Interviewer: The target is a DUF2922 domain-containing protein from Synergistota, with this sequence: MKTLRMIFNTADDDRWVLSLRYPKDDITAAEVETAMQTIVDNDVFVSGPVSIAGAEIVDRTVTELL

The starting antibody Fv is: VH: EVQLLQSGAELVRPGALVKLSCKASGFNLSLYYMHWVKQRPEQGLEWFGWILPLLVPTIYDPKFQGKASITADTSSNTAYLQLSSLTSEDTAVYYCAGRSIFNPDSQYWGQGTSVTVSS VL: DVLMTQTPLSLPVSLGDQASISCRSSQSLVDDDGDTYLEWYLQKPGQSPKLLIYKASNLASGVPDRFSGSGSGTDFTLKISRVEAEDLGVYYCFQNQDSVATFGGGTKLEIK

A model of the two together, with the target as the first chain:
């Protein structure tokens, strides 16, 4: 199972992570950056994201043996 | 004033193609999972597929793959459902629904679009 | 596809009664993140579905607290402590633990 982790800086000098399930296999950094910038630009939270800090794909596989 | 507004009712012949629209107002469609749901007359809800523009591939229930094409245009803030090779089995109300990427509690449903495939 | 089985198909009640609706999934709805991807919806006649419960037990905003959800894994229950007239309609469970989501078959809550 792949998860896209979008990591933001907040106004309080802190970090905020938004995780999305099922990212597309051919996702590009440009697409992720565009989506993250949209989130920053549309922020309505008091202490919400003010800038992009990073992004990562986490890929976890479980093989059930029993 | 936050809403999903779906296109008007369609009366079409078998074999035709129809494209239904779902326009978001008051929120950015790019920040919402957009899904499509079919409901035949006096029947239950049937999930078709899901899109999150740019980040998530269009995901279909396999039984609708080839029948349905789900797309979104972020510049017009509109999601689309295209149905091809229409038969009487496609006569239904089609709903769009958006769920916020931030919080599953934040959801909006369109009013539904009635598609009638006359025989 | 994940099979979602609701019981009963029809639930006749008197106003003021407690109602209980069951939903069973063919696989665990607990995902890698530890969350349970089970939702409950109400569809009133002539209306779009409305979210009642998300993540199995969380009450959606604006939904009266007479509604509650419970369960985990594969077995889930929606309860209405005191049925009111505005609660009548068809209830659906819904899973999105798998990328291909599915609804249950529905349970019609109606007056005896």
């Amino acid at each position: 199972m792949k998860t896209l982790r979008m990591i933001f800086n907040t106004a309080d000098d802190d970090r905020w992570v938004l995780s999305l399930r099922y990212p597309k296999d051919d996702i590009t950094a440009a697409e992720v950056e565009t989506a993250m910038q949209t989130i920053v630009d549309n922020d309505v939270f008091v202490s919400g994201p003010v800038s992009i800090a990073g992004a990562e794909i986490v890929d976890r596989t479980v093989t059930e043996l029993l | 004033e936050v809403q999903l507004l779906q296109s008007g009712a369609e009366l079409v012949r078998p074999g035709a193609l129809v494209k239904l629209s779902c326009k978001a107002s008051g929120f950015n469609l790019s920040l919402y999972y957009m899904h499509w749901v079919k409901q035949r007359p006096e029947q239950g809800l049937e999930w078709f597929g899901w899109i999150l523009p740019l980040l998530v591939p269009t995901i279909y229930d396999p039984k609708f793959q080839g029948k349905a094409s789900i797309t979104a245009d972020t510049s017009s803030n509109t999601a689309y459902l295209q149905l091809s090779s229409l038969t009487s089995e496609d006569t239904a109300v089609y709903y769009c629904a958006g769920r916020s990427i931030f919080n599953p509690d934040s959801q909006y449903w369109g009013q539904g679009t009635s598609v009638t495939v006359s025989s | 596809d994940v099979l979602m089985t609701q019981t009963p198909l029809s639930l006749p009640v008197s106003l003021g009664d407690q109602a209980s609706i069951s939903c069973r999934s063919s696989q665990s709805l607990v995902d890698d993140d530890g969350d349970t991807y089970l939702e409950w919806y109400l569809q009133k006649p002539g209306q779009s579905p409305k979210l009642l419960i998300y993540k199995a037990s969380n009450l959606a905003s604006g939904v009266p607290d007479r509604f509650s959800g419970s369960g985990s894994g594969t077995d889930f229950t929606l309860k209405i402590s005191r049925v009111e007239a505005e609660d009548l309609g068809v209830y659906y469970c819904f899973q999105n633990q798998d990328s291909v989501a599915t609804f249950g078959g529905g349970t019609k809550l109606e007056i005896k």

Designer: Every structure and effect here is a prediction, with no binding measurements behind it.

Interviewer: Numbering runs sequentially along each chain; H: and L: mark the antibody's heavy and light chains, and unprefixed residues are the target's. What happens with aspartate in place of H:Leu31 and glycine in place of L:Asp32?

Designer: The predicted effect is negative. The leucine, in CDR-H1, rests against Ile39, and the aspartate, in CDR-L1, forms a salt bridge with Arg60. The mutant cannot be placed reliably on the target. Losing either the hydrophobic contact or the charge pair could be responsible.

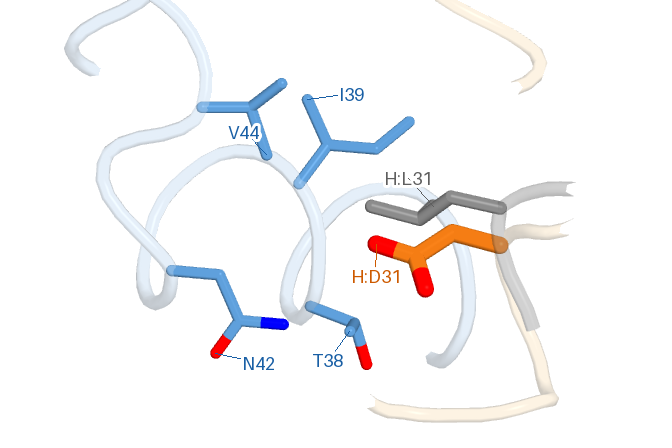
Aspartate in place of H:Leu31 near Thr38, Ile39 and Asn42, with the old side chain gray, the new one orange and target residues blue. In every panel, a dashed line is a polar contact in that particular model; the text follows the consensus of the predictions, so the two can differ.

Interviewer: And glutamate in place of L:Asp32?

Designer: The predicted effect is neutral. The longer acid still touches Arg60, but that salt bridge disappears, as does the one between L:Asp31 and Arg21. Apparently neither is essential.

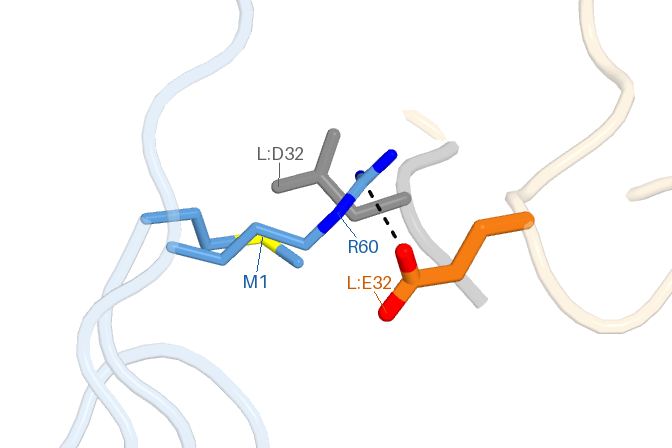
Glutamate in place of L:Asp32, with Met1 and Arg60.

Interviewer: What about aspartate in place of H:Val56, in CDR-H2?

Designer: That is computed to be favorable, and it becomes the baseline. The valine only grazes Arg21 and Tyr22, and the aspartate has no consistent partner. Nearby, H:Leu54 gains contact with Ile39, while H:Leu55 and H:Pro57 let go of Lys24. The benefit may be indirect, coming from how the loop sits.

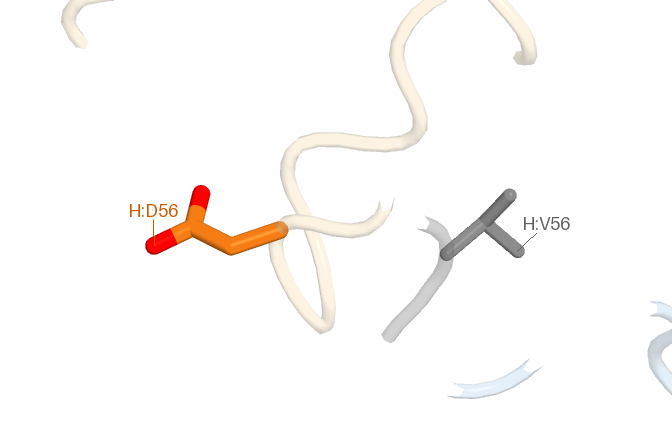
Aspartate in place of H:Val56, with the old binder laid onto the new pose and no target residue close enough to draw.

Interviewer: How does valine in place of H:Leu31 fare?

Designer: This mutant is less likely to bind, by the model. In the baseline the leucine lies against Asn42, whereas valine makes no lasting contact. It may be too short in this pose.

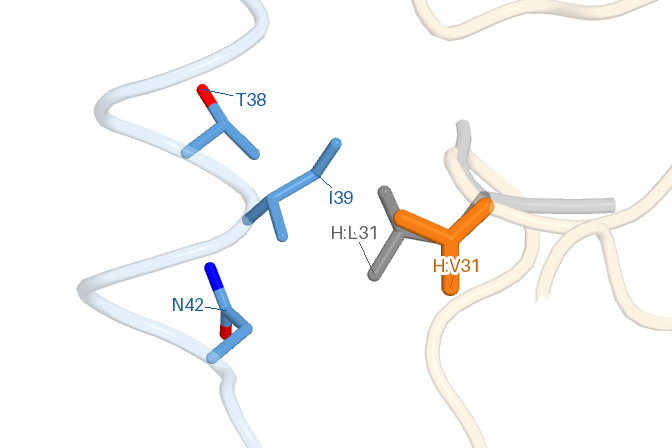
Valine in place of H:Leu31, with Thr38, Ile39 and Asn42.

Interviewer: Tryptophan in place of L:Tyr37?

Designer: The model sees essentially no change. This CDR-L1 tyrosine brushes Arg21, and the larger ring meets it more fully. Aromatic rings suit arginine, but the extra contact earns nothing, so tyrosine stays.

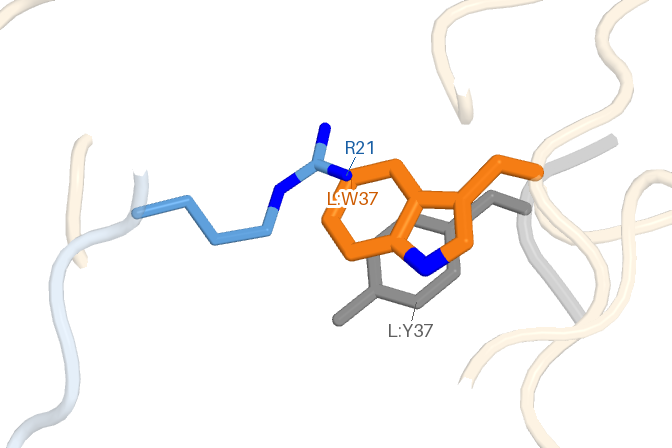
Tryptophan in place of L:Tyr37, with Arg21.

Interviewer: What does asparagine in place of L:Asp32 do?

Designer: It is computed to be neutral. The amide stays against Arg60, with a hydrogen bond replacing the salt bridge. A negative charge seems optional here, though the baseline keeps it.

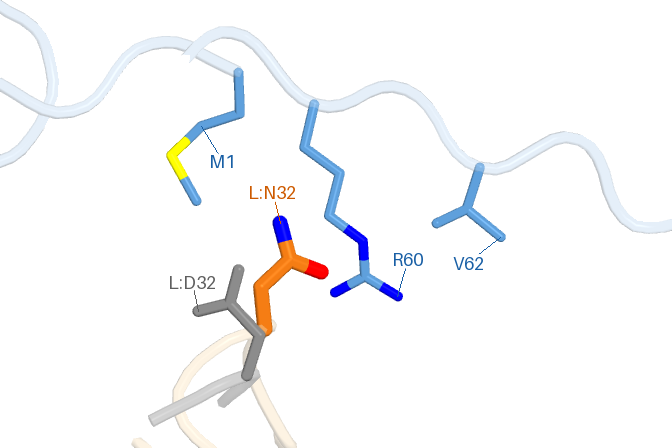
Asparagine in place of L:Asp32, with Met1, Arg60 and Val62.

Interviewer: Take leucine in place of H:Asn28 together with phenylalanine in place of H:Leu55.

Designer: The pair is computed to be unfavorable. In CDR-H1, the new leucine leans on Asn42, which the asparagine hardly reaches, but H:Leu31 loses that contact. The phenylalanine keeps Ile27 and Ala35, adds Leu4, Leu20 and Val32, and hydrogen-bonds to Lys24 through its backbone. These richer contacts don't explain the decline, and neither mutation can be singled out.

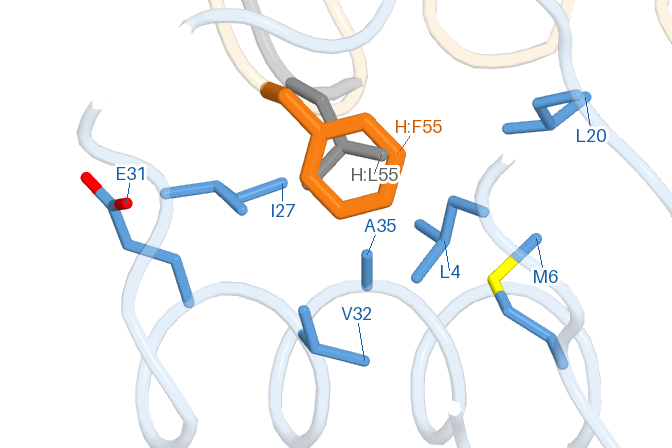
Phenylalanine in place of H:Leu55, with Leu4, Leu20, Ile27, Val32 and Ala35.

Interviewer: What about serine in place of H:Leu54?

Designer: The predicted effect is strongly negative. The leucine covers Ala35, Thr38 and Ile39 on a target helix, and with serine the model finds no trustworthy arrangement of the complex. A small polar side chain probably cannot cover this largely hydrophobic face.

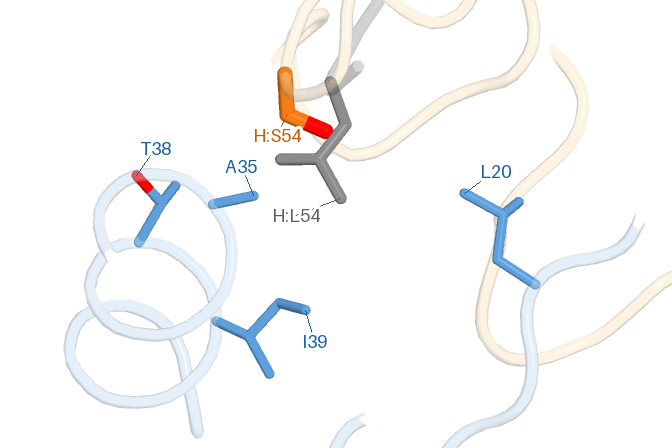
Serine in place of H:Leu54, with Leu20, Ala35, Thr38 and Ile39.

Interviewer: And isoleucine in place of H:Leu52, in the same loop?

Designer: By the model, binding becomes less likely. A faint contact with Leu20 gives way to a faint one with Arg21, while H:Tyr33 and H:Leu55 move against Leu20. The contacts offer no clear reason; branching closer to the backbone may disturb the loop.

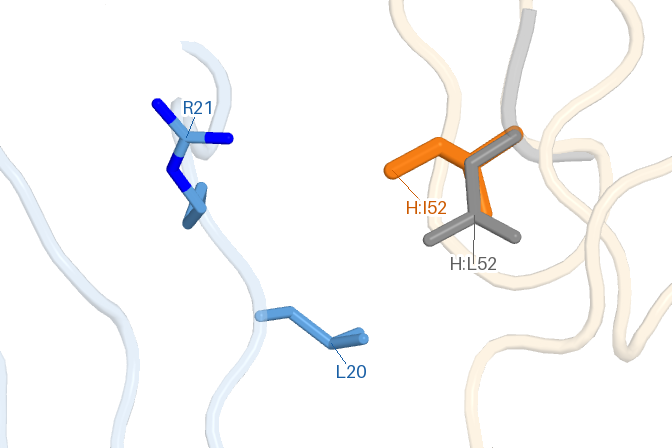
Isoleucine in place of H:Leu52, with Leu20 and Arg21.

Interviewer: Glutamate in place of L:Gln97, in CDR-L3?

Designer: The prediction hardly moves, so glutamine remains. The backbone hydrogen bond to Arg21 persists, and another forms to Tyr22. Backbone bonding may explain why the side chain's charge matters little.

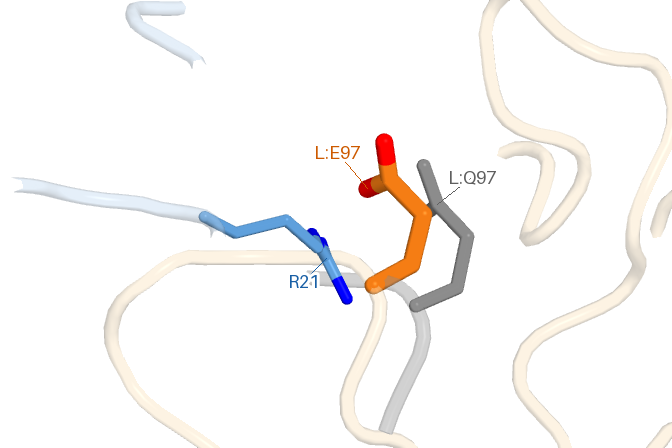
Glutamate in place of L:Gln97, with Arg21.

Interviewer: How about asparagine in place of H:Leu54, with phenylalanine in place of L:Asp31?

Designer: Together their predicted effect is negative. The asparagine leaves Ala35, Thr38 and Ile39 and merely skims Glu31, and H:Leu31 loses Asn42. The phenylalanine trades the Arg21 salt bridge for packing against Met1, Arg21 and Tyr22. Given the serine result, I suspect the uncovered helix, but both mutations may contribute.

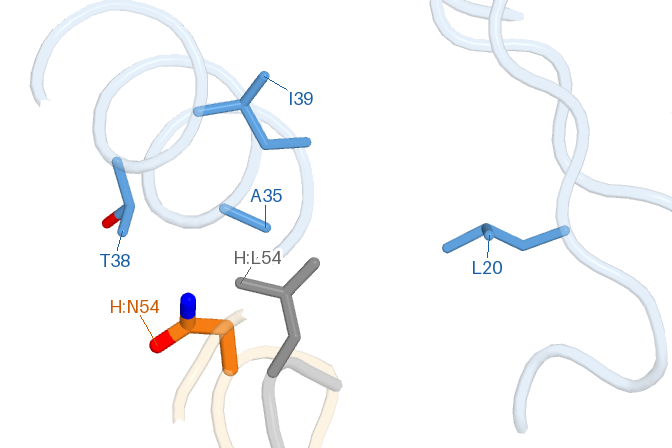
Asparagine in place of H:Leu54, with Leu20, Ala35, Thr38 and Ile39.

Interviewer: What happens with asparagine in place of H:Pro57?

Designer: This mutant is much more likely to bind, by the model, and is the new baseline. Proline has only glancing contact with Tyr22 and Lys24. Asparagine hydrogen-bonds to the backbone of both and nestles against Pro23 and Lys24. H:Leu55 also gains Leu4 and a backbone hydrogen bond to Lys24, although H:Trp50 loses Tyr22. An amide can donate and accept hydrogen bonds, which proline's ring cannot, so it plausibly suits this target loop's exposed backbone.

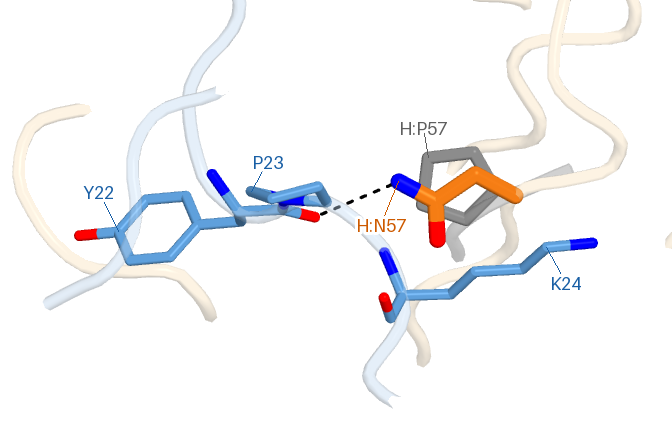
Asparagine in place of H:Pro57, with Tyr22, Pro23 and Lys24.

Interviewer: And valine in place of H:Leu31, combined with histidine in place of H:Tyr33?

Designer: The combination is computed to be favorable, and both are carried forward. Valine contacts Phe45, where leucine contacted Asn42. Histidine keeps tyrosine's light touch on Leu20 but not on Arg21. H:Asn28 swaps its hydrogen bond to Asn42 for contact with Phe45, and H:Phe102 gains Val46, while H:Leu55 loses Leu4 and H:Ile101 loses Ile39. Better coverage around Phe45 may be the reason. Valine alone was unfavorable on an earlier baseline, so its value may depend on its surroundings, or histidine may supply the gain.

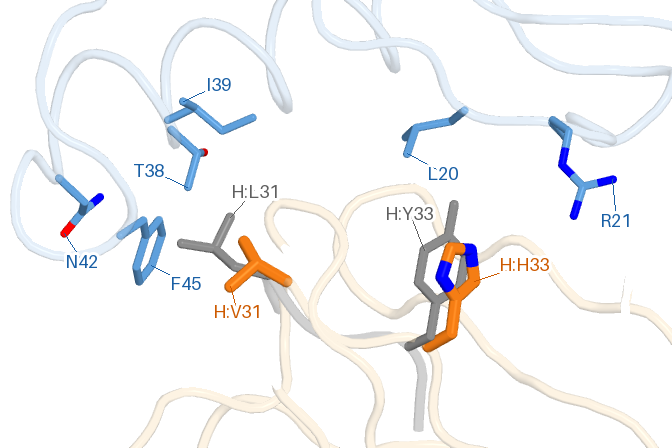
Valine in place of H:Leu31 and histidine in place of H:Tyr33, with Leu20, Arg21, Asn42 and Phe45.

Interviewer: Threonine in place of H:Phe102, in CDR-H3?

Designer: It comes out unfavorable in the computation. The phenylalanine spans Trp16, Leu18, Ile39, Phe45 and Val46, whereas threonine keeps only Trp16 and Phe45. H:Asn28 and H:Val31 also lose Phe45. Threonine seems too small and polar for this hydrophobic patch.

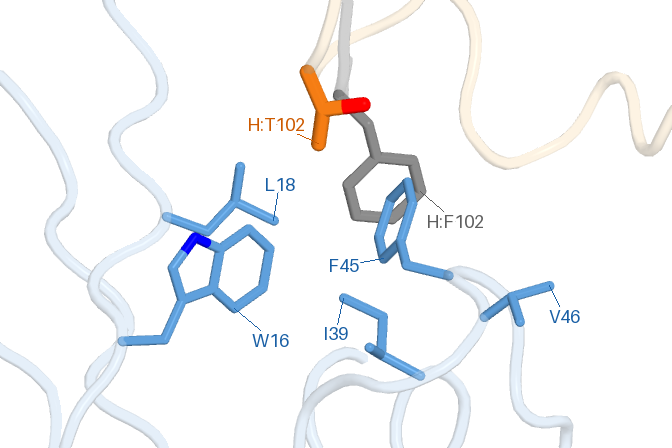
Threonine in place of H:Phe102, with Trp16, Leu18, Ile39, Phe45 and Val46.

Interviewer: What of tyrosine in place of H:Leu54 plus tryptophan in place of H:Phe102?

Designer: The model makes this mutant far less likely to bind. Tyrosine retains leucine's helix contacts, but tryptophan holds only Phe45. H:Asn28 and H:Val31 lose Phe45, and H:Asp56 loses a backbone hydrogen bond to Lys24, though H:Leu52 gains Leu20. Tryptophan may be too bulky to settle in, but tyrosine could share the blame.

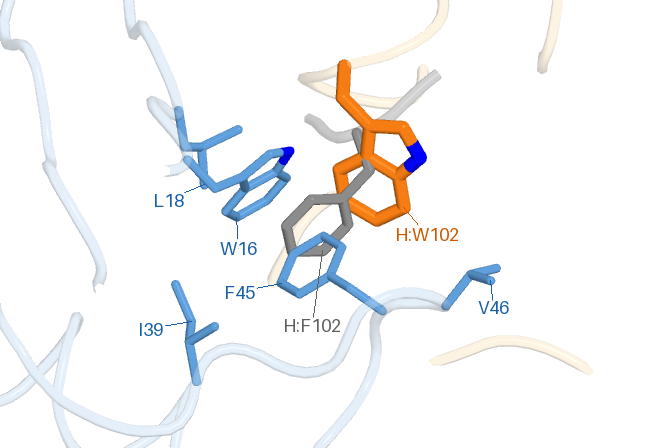
Tryptophan in place of H:Phe102, with Trp16, Leu18, Ile39, Phe45 and Val46.

Interviewer: And lysine in place of H:Leu54?

Designer: It is computed to be strongly unfavorable. Lysine keeps Ala35 and Thr38 but exchanges Ile39 for Thr34. H:Leu55 picks up Glu31, while H:Asn28 and H:Val31 lose Phe45 and H:Phe102 loses Val46. A flexible, charged side chain is probably a poor substitute for leucine against Ile39.

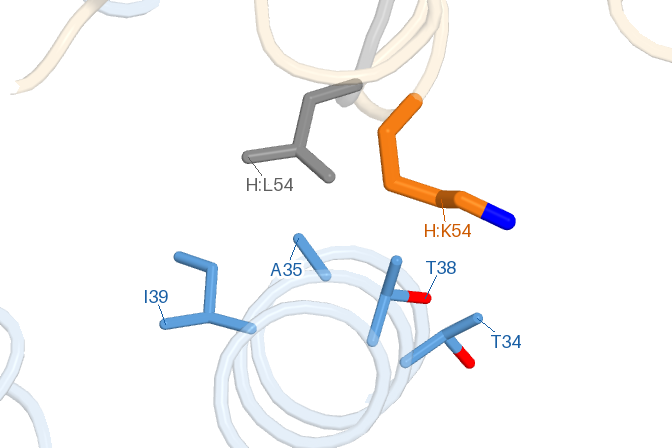
Lysine in place of H:Leu54, with Thr34, Ala35, Thr38 and Ile39.

Interviewer: Which design is best overall?

Designer: The one carrying H:Val31, H:His33, H:Asp56 and H:Asn57, with the light chain unchanged. Its interface is confidently modelled, and it is predicted to be far more likely to bind than the start: VH: EVQLLQSGAELVRPGALVKLSCKASGFNLSVYHMHWVKQRPEQGLEWFGWILPLLDNTIYDPKFQGKASITADTSSNTAYLQLSSLTSEDTAVYYCAGRSIFNPDSQYWGQGTSVTVSS VL: DVLMTQTPLSLPVSLGDQASISCRSSQSLVDDDGDTYLEWYLQKPGQSPKLLIYKASNLASGVPDRFSGSGSGTDFTLKISRVEAEDLGVYYCFQNQDSVATFGGGTKLEIK

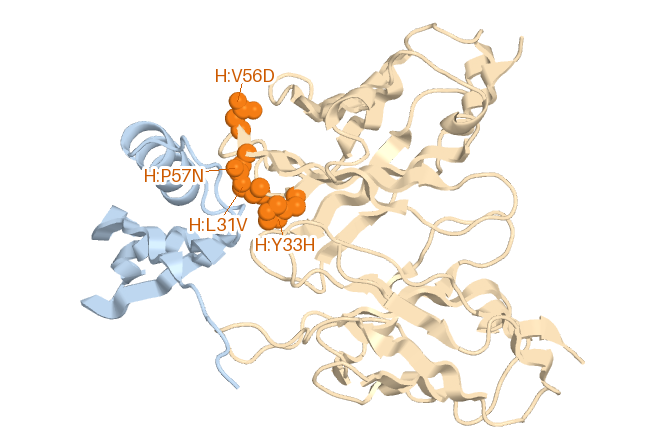
The whole final complex, with the target pale blue, the binder pale orange and side chains that differ from the start as orange spheres.

Interviewer: So what does this target want from a binder?

Designer: The predictions favor well-fitted hydrophobic side chains: H:Leu54 on the helix at Ala35, Thr38 and Ile39, and H:Phe102 in the patch around Trp16 and Phe45. Supporting them, H:Leu55 covers Ile27 and Ala35, H:Ile101 covers Leu18 and Leu20, and H:Val31, kept together with H:His33, meets Phe45.

Along Arg21 to Lys24 they favor hydrogen bonding, above all from the amide of H:Asn57, alongside backbone bonds from H:Leu55, H:Asp56, L:Asn96, L:Gln97 and L:Ser99. L:Asp32 faces Arg60, but other polar side chains do about as well.

They argue against polar or charged replacements for H:Leu54, a small polar replacement for H:Phe102, enlarging both at once, and isoleucine in place of H:Leu52. Extra contact alone does not guarantee a better prediction.